Shaping a nanobody against a Clostridium DUF3168 domain-containing protein

The binder covered a surface built mostly of beta strands on a DUF3168 domain-containing protein from Clostridium. Aromatic and aliphatic side chains lay there among several acidic ones.

Target sequence: MSIVIVCDELKEKIVKRIIKICREEVKEKSNKELIGLTVDYFYDGKAIDIGCTVHVFDNNNNIEEGYTKHISFTINSDASDSELLLLLRKYNKDKRFEAIEKVATEIKEYIESINWNCIVNTYEDMFIEIELYD

Starting nanobody: QVQLVETGGGLVQPGGSLRLSCTASGFTRRTSQDHWVRQAPGKGLEWLSSIFSPPGVKSYADSVKGRFTISRDNAKNTLYLQMNSLQPDDTAVYFCAREIFYFSRGNIIYWGQGTQVTVSS

This is the structural model for those sequences.
Amino acid sequence: MSIVIVCDELKEKIVKRIIKICREEVKEKSNKELIGLTVDYFYDGKAIDIGCTVHVFDNNNNIEEGYTKHISFTINSDASDSELLLLLRKYNKDKRFEAIEKVATEIKEYIESINWNCIVNTYEDMFIEIELYD
Amino acid sequence: QVQLVETGGGLVQPGGSLRLSCTASGFTRRTSQDHWVRQAPGKGLEWLSSIFSPPGVKSYADSVKGRFTISRDNAKNTLYLQMNSLQPDDTAVYFCAREIFYFSRGNIIYWGQGTQVTVSS
């Protein structure tokens, strides 16, 4: 399984779940706006966890009384059979972190290329942050 | 090595004003919920205000609403607390804190070392 195939499959899984959550939380005629997305890649040398958080602003019909809501979920939470973990088994241990960085970068660029304002209401210039850590 | 450094504390007379600053460094993530908390002599911690940035959503404890204003300069990675109409019972050590949402590790709160505010005639 190539890094390109893994990236394409992860992109679809992550974005499909994000869009579903965004539409549930940021309904067309609501006081809510998508303010940002964070994606966390945690790699401990044996397993990888991909966590996602959708950040929503609710203006509560009064911006001064608004609040934020954060909806978190996992992709490949049991990582022993994940496509990314299977790909990493092809690499020497010292090159696996570099491979994860490449996957995370490709997915970040893909998520950033989406016109999120066409999907749900967005707050100003929404942020997208992706972090890989161990 | 992440760091939060509070500045701007000092001695002020009742009715006076003071602006606290908290400069953050070493953080790779720009999104956070930042807090101001104080500890008066011999008392526990009292939460005062929070801001989630971006977009800058603010909240205040009833005890300071209308007198204190939280803000953040994202470009300078600096959190502020503007304190007006200060009274002797506002005397405390003031701490900033930064809360970052990590799904895989849970929320992590980083603390500054505090700055003393003394309100006395």

Numbering runs sequentially along each chain and follows no antibody scheme. At the start, the binder's CDR1 loop formed salt bridges with target D40, E129 and E131, CDR2 rested on a patch around target I35, Y123 and F127, and CDR3 reached target F42, G51 and Y133. Each design made one or two swaps in the best sequence so far, called the working design. All structures and binding effects were computed rather than measured, and they may be mistaken.

1. The first design swapped P to W at position 55 in CDR2, where proline had rested against target I35 and Y123. The predicted verdict for binding was severe impairment, and the starting sequence stayed. No reliable bound arrangement emerged, perhaps because the site could not accommodate a bulky indole.

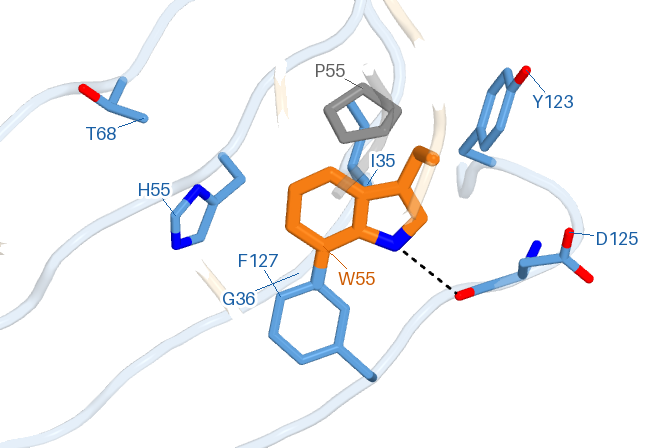
P to W at position 55, with the old side chain gray, the new one orange and target residues, including I35, Y123 and F127, blue. Here and below, any dashes link polar atoms that lie close in one sampled model; a bond that most other predictions lack is treated as absent in the text.

2. Two swaps came together: P to K at position 54 in CDR2 and S to F at position 104 in CDR3. The proline had touched target F127, and the serine target F42. This form was predicted to grip more tightly and became the working design. Binder K54 lay against target Y123 and hydrogen-bonded to the backbone of D125. Binder F104 spread over target D40, F42, D49, I50, G51 and Y133, with a backbone hydrogen bond to the last. Burying a broad ring plausibly helped, although neither swap was tested alone.

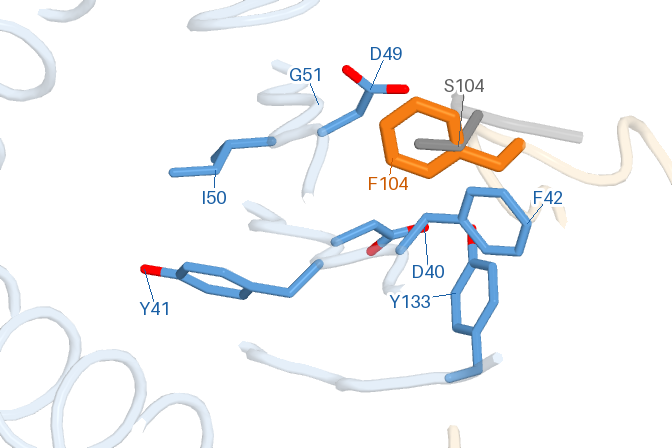
S to F at position 104, beside target D40, F42, D49 and Y133.

3. The binder received K to P at position 54 and F to P at position 103 in CDR3. The lysine had contacted target Y123 and D125. The phenylalanine had covered target D40, G51 and S72 through T74, with backbone hydrogen bonds to D40 and Y133. The computed outcome was essentially no change, so neither swap was kept. Binder P54 returned to target F127, and P103 touched only target D40 and G51. Fresh contacts, including binder F104 with target T74, may have offset the losses.

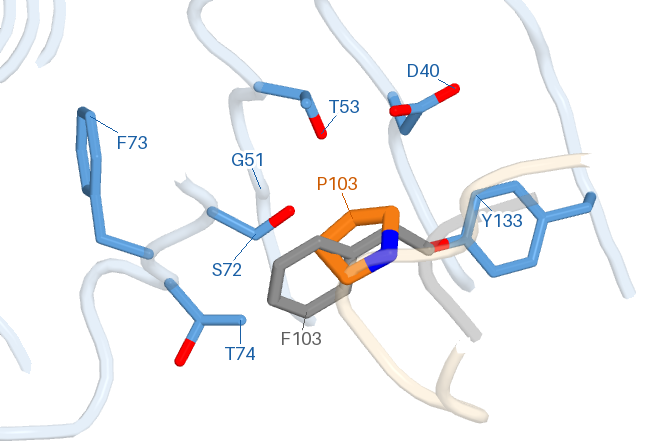
F to P at position 103, near target D40, G51 and T74.

4. This design swapped F to L at position 52 in CDR2, whose ring had leaned on target I35, T68 and H70. The modelled verdict was impairment, and phenylalanine stayed. Leucine only grazed target I35, suggesting that a hydrophobic side chain also needed the reach and flat face of a ring here.

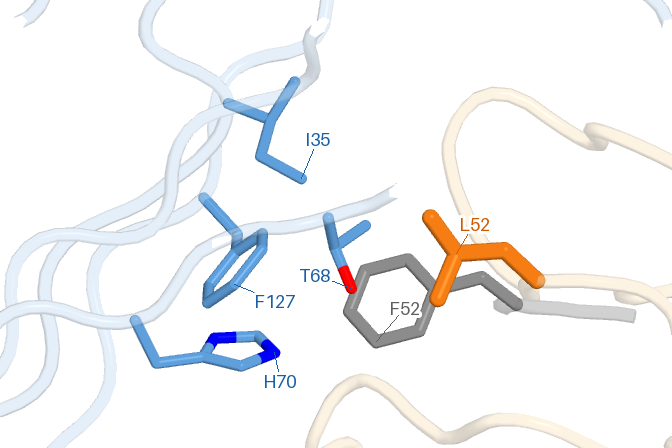
F to L at position 52, facing target I35, T68 and H70.

5. Next came K to E at position 54 and F to Y at position 104. The lysine had met target Y123 and D125, and the phenylalanine the patch around target F42 and I50. This form was expected to hold the target less tightly and was dropped. Binder E54 still touched target Y123 but brought its negative charge near D125, while binder Y104 contacted only target F42, D49 and T74. Charge repulsion, a poorly accommodated hydroxyl or both could have been responsible.

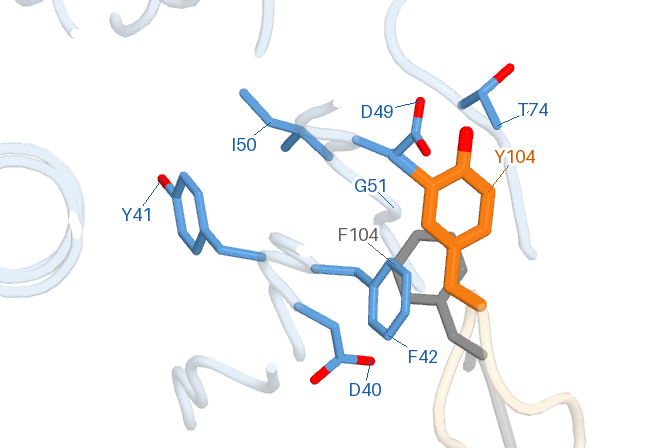
F to Y at position 104, with target F42, D49 and T74.

6. The swaps were P to G at position 55 and F to P at position 103. The old proline had touched target I35, F57 and Y123, and the ring target D40, G51 and S72 through T74. Predicted binding came out about the same, and the working design stood. Binder G55 only brushed target Y123 and E124, while P103 kept target D40 and G51. Compensation may have come from binder F52 reaching target H55 and F127, and binder Q33 bonding to target T68.

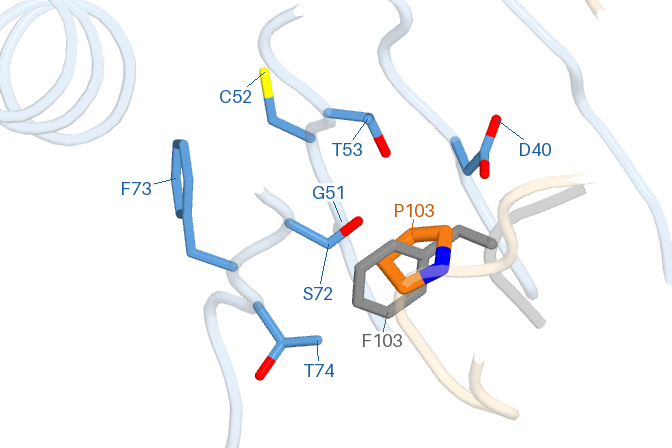
F to P at position 103, alongside target D40, G51 and S72.

7. This design swapped F to W at position 103, where phenylalanine had lain across target D40, G51 and S72 through T74. The verdict was weaker predicted binding, and the swap was discarded. Tryptophan contacted target D40, D49, G51 and T74, but the binder shifted, and its R29 and T31 lost their bonds to target E129. The larger ring probably fitted only at the expense of other loops.

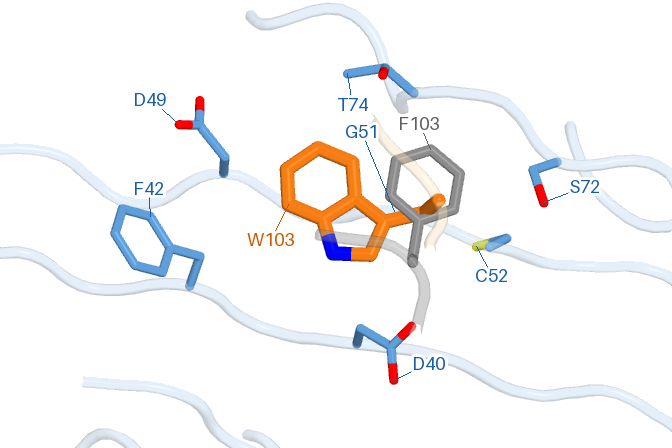
F to W at position 103, among target D40, D49, G51 and T74.

8. A swap of P to S at position 55 replaced the proline lying on target I35, F57 and Y123. The serine form gripped less tightly in the prediction and was set aside. Serine retained only target Y123, and the CDR1 salt bridges rearranged. Since glycine had been tolerated alongside another swap, lost bulk seemed an incomplete explanation; a polar hydroxyl may have suited this greasy patch poorly.

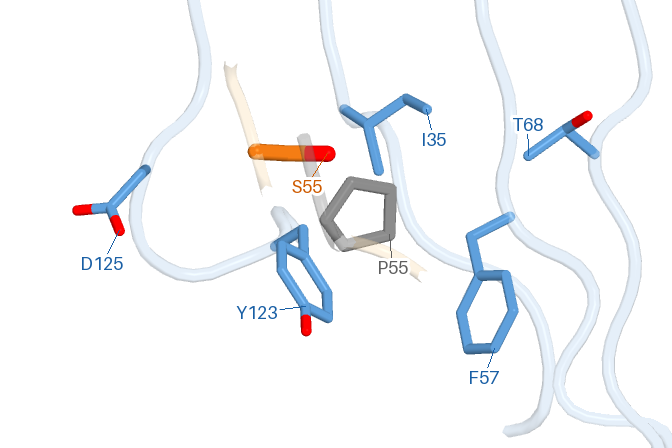
P to S at position 55, near target I35, F57 and Y123.

9. CDR3 received Y to S at position 102 and F to P at position 103. The tyrosine had touched target Y133, and the phenylalanine target D40, G51 and S72 through T74. The computed outcome was an improvement, and both swaps entered the working design. Binder S102 still met target Y133, P103 sat on target D40, G51 and F73, and binder R29 gained a hydrogen bond to the backbone of target L132. A slimmer, stiffer loop may have let CDR1 settle differently, but the contributions of the two swaps could not be separated.

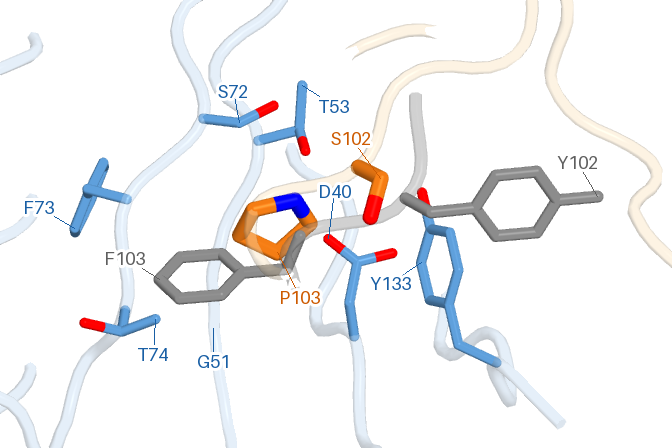
Y to S at position 102 and F to P at position 103 near target D40, G51 and Y133, with the old binder laid onto the new pose.

10. This design combined F to S at position 52 with F to N at position 101 in CDR3. The first ring had contacted target I35, H55, H70 and F127, and the second target H70. The predicted verdict was a large impairment, and both rings stayed. The variant could not be placed with confidence, plausibly because small polar residues could not replace the aromatic cover around target H70.

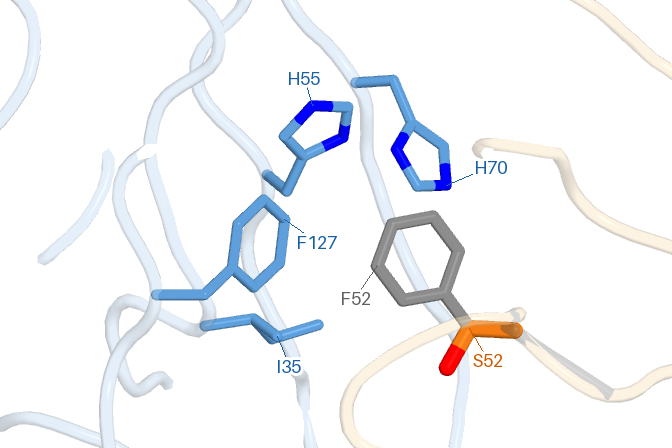
F to S at position 52 near target I35, H55 and H70, with the variant laid onto the earlier design's pose.

11. The swap was F to N at position 104, whose ring by then covered target D40 through F42, D49 through G51, T74 and Y133. The asparagine form was predicted to grip far less tightly and was rejected. Asparagine made only glancing contact with target Y133. This single swap suggested that burial of the ring was a major support of the interface.

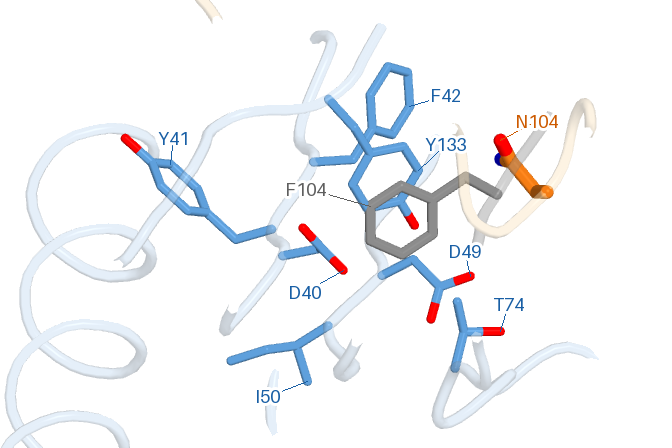
F to N at position 104, beside target F42, I50 and Y133.

12. CDR1 received R to L at position 29 and T to N at position 31. The arginine had formed salt bridges with target D40 and E131, and the threonine had hydrogen-bonded to E131. The modelled outcome was a decline, so neither was kept. Binder L29 found no lasting partner, and N31 scarcely reached target T38. Leaving those acidic groups without their partners was the likely cost.

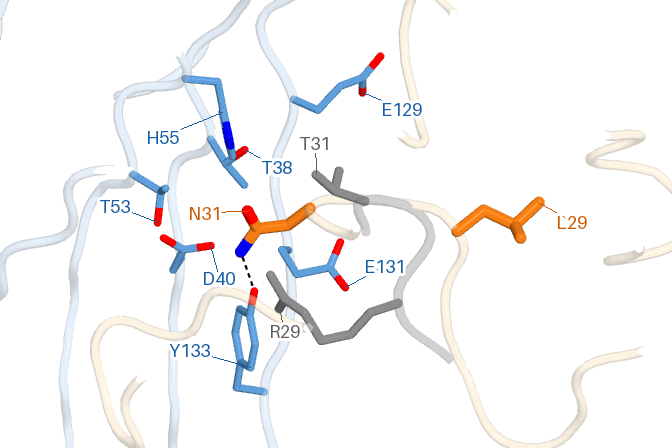
R to L at position 29 and T to N at position 31, with target T38, D40 and E131.

13. This design paired T to V at position 31 with F to Y at position 52. The threonine had bonded to target E131, and the ring had touched target I35, H55, H70 and F127. The predicted verdict was little change, and the working design stood. Binder V31 kept the backbone hydrogen bond and lay against target T38, F127 and E129, while binder Y52 hydrogen-bonded to target H55. Both swaps roughly preserved shape, which probably explained the tolerance.

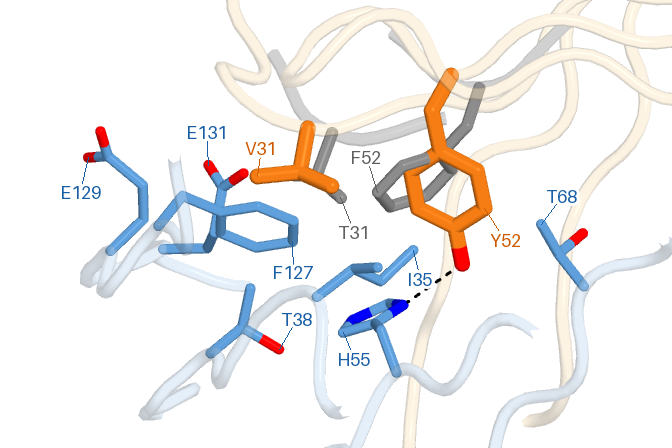
T to V at position 31 and F to Y at position 52, near target T38, H55 and E131.

14. In CDR2, P to K at position 55 came with V to F at position 57. The proline had rested on target I35, Y123 and F127, and the valine on target F57 and Y123. This form was expected to hold far more weakly and was dropped. No trustworthy complex emerged to show why, though two larger side chains, one charged, may have crowded the hydrophobic patch.

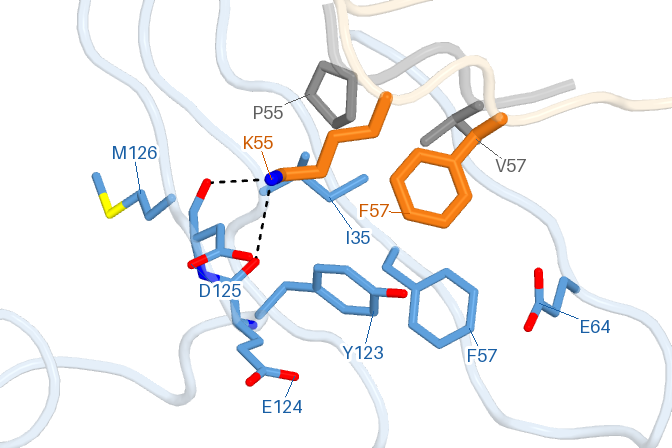
P to K at position 55 and V to F at position 57, facing target I35, F57 and Y123.

15. The binder received Q to L at position 33 in CDR1, where glutamine had hydrogen-bonded to target T68 and H70. The outcome was improved predicted binding, and this became the working design. Leucine only skimmed those residues, while binder K58 gained a salt bridge to target E64. The local contacts did not explain the gain, though leucine may have been easier to withdraw from water than an amide.

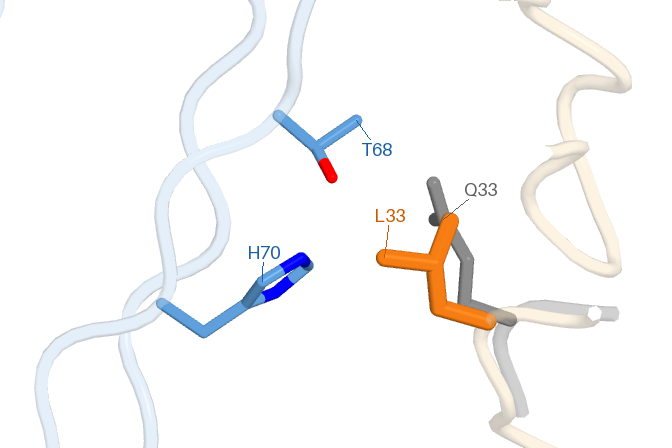
Q to L at position 33, beside target T68 and H70.

16. This design swapped F to M at position 104, the ring spanning the patch around target F42, I50 and Y133. The computed verdict was impairment, and phenylalanine stayed. Methionine reached only target D40, D49 and Y133. A flexible hydrophobic chain apparently replaced part of the ring's packing, more than asparagine had.

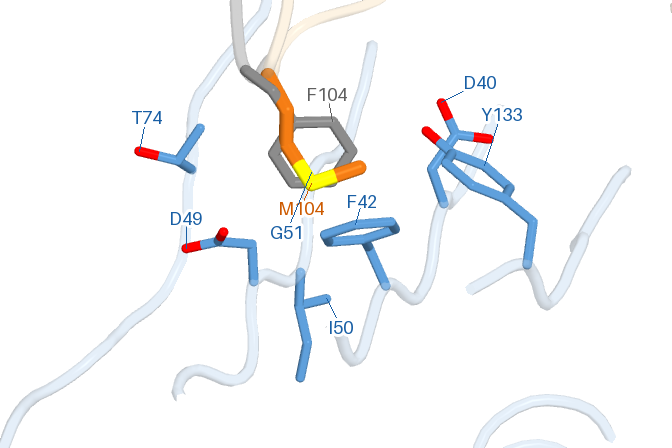
F to M at position 104, among target D40, F42, D49 and Y133.

17. The swaps were L to K at position 33 and R to K at position 105 in CDR3. The leucine had lightly touched target T68 and H70, and the arginine had lain against target Y133. This form was predicted to grip much less tightly and was discarded. Neither lysine held a stable contact, and binder F52 lost target H55 and F127. A charge at position 33 or the loss of arginine's flat guanidinium group could have unsettled the interface.

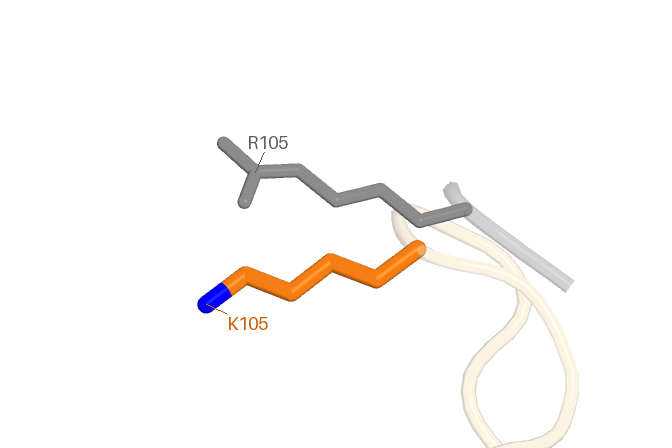
R to K at position 105, with the old binder laid onto the new pose and no target residue near enough to draw.

18. CDR1 received R to L at position 30, where arginine had formed a salt bridge with target E129 and a hydrogen bond to the backbone of I130. The predicted outcome was a decline, and arginine stayed. Leucine made only a backbone hydrogen bond to target E131, and binder K58 lost its bonds to target E64 and G66. This acidic strand probably favored a positive partner.

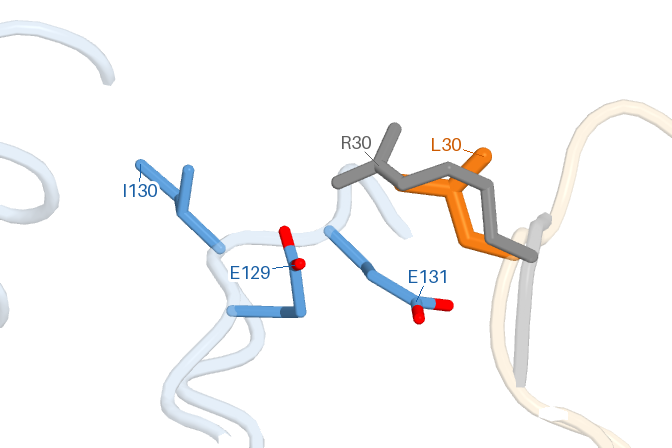
R to L at position 30, alongside target E129, I130 and E131.

The best overall was design 15, whose predicted binding was far better than that of the start and whose interface was modelled with confidence. It carried Q to L at position 33, P to K at 54, Y to S at 102, F to P at 103 and S to F at 104.

Final nanobody: QVQLVETGGGLVQPGGSLRLSCTASGFTRRTSLDHWVRQAPGKGLEWLSSIFSKPGVKSYADSVKGRFTISRDNAKNTLYLQMNSLQPDDTAVYFCAREIFSPFRGNIIYWGQGTQVTVSS

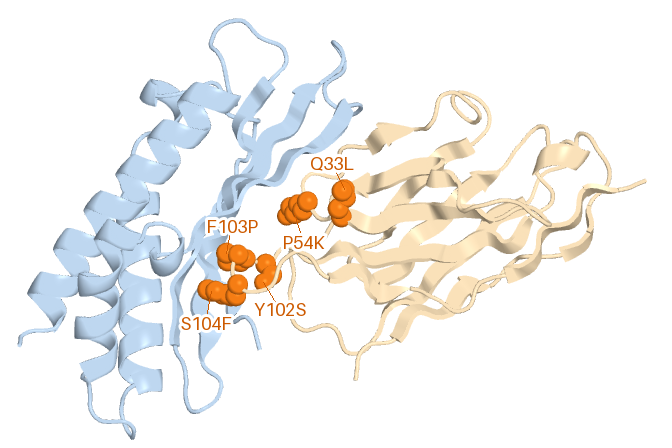
The whole final complex, with the target pale blue, the binder pale orange and side chains that differ from the start as orange spheres.

The predictions favored a binder with two aromatic anchors. Position 104 did best with phenylalanine across the patch around target F42, I50 and Y133. Position 52 called for a ring against target I35, H55 and F127, with tyrosine tolerated in one paired swap. Beside these anchors, binder R29 and R30 complemented target D40, E129 and E131, supported by a small branched residue at position 31.

Elsewhere, the predictions favored compact nonpolar residues at binder positions 55 and 57, leucine at 33, and serine with proline at 102 and 103. Binder K54, F101 and R105 appeared worth keeping, though that evidence came only from paired swaps. The choices to avoid were tryptophan at 55 or 103, serine at 55, nonaromatic replacements for either anchor and removal of the CDR1 arginines. Less certainly, the predictions also disfavored lysine at binder position 33 and an acidic side chain beside target D125.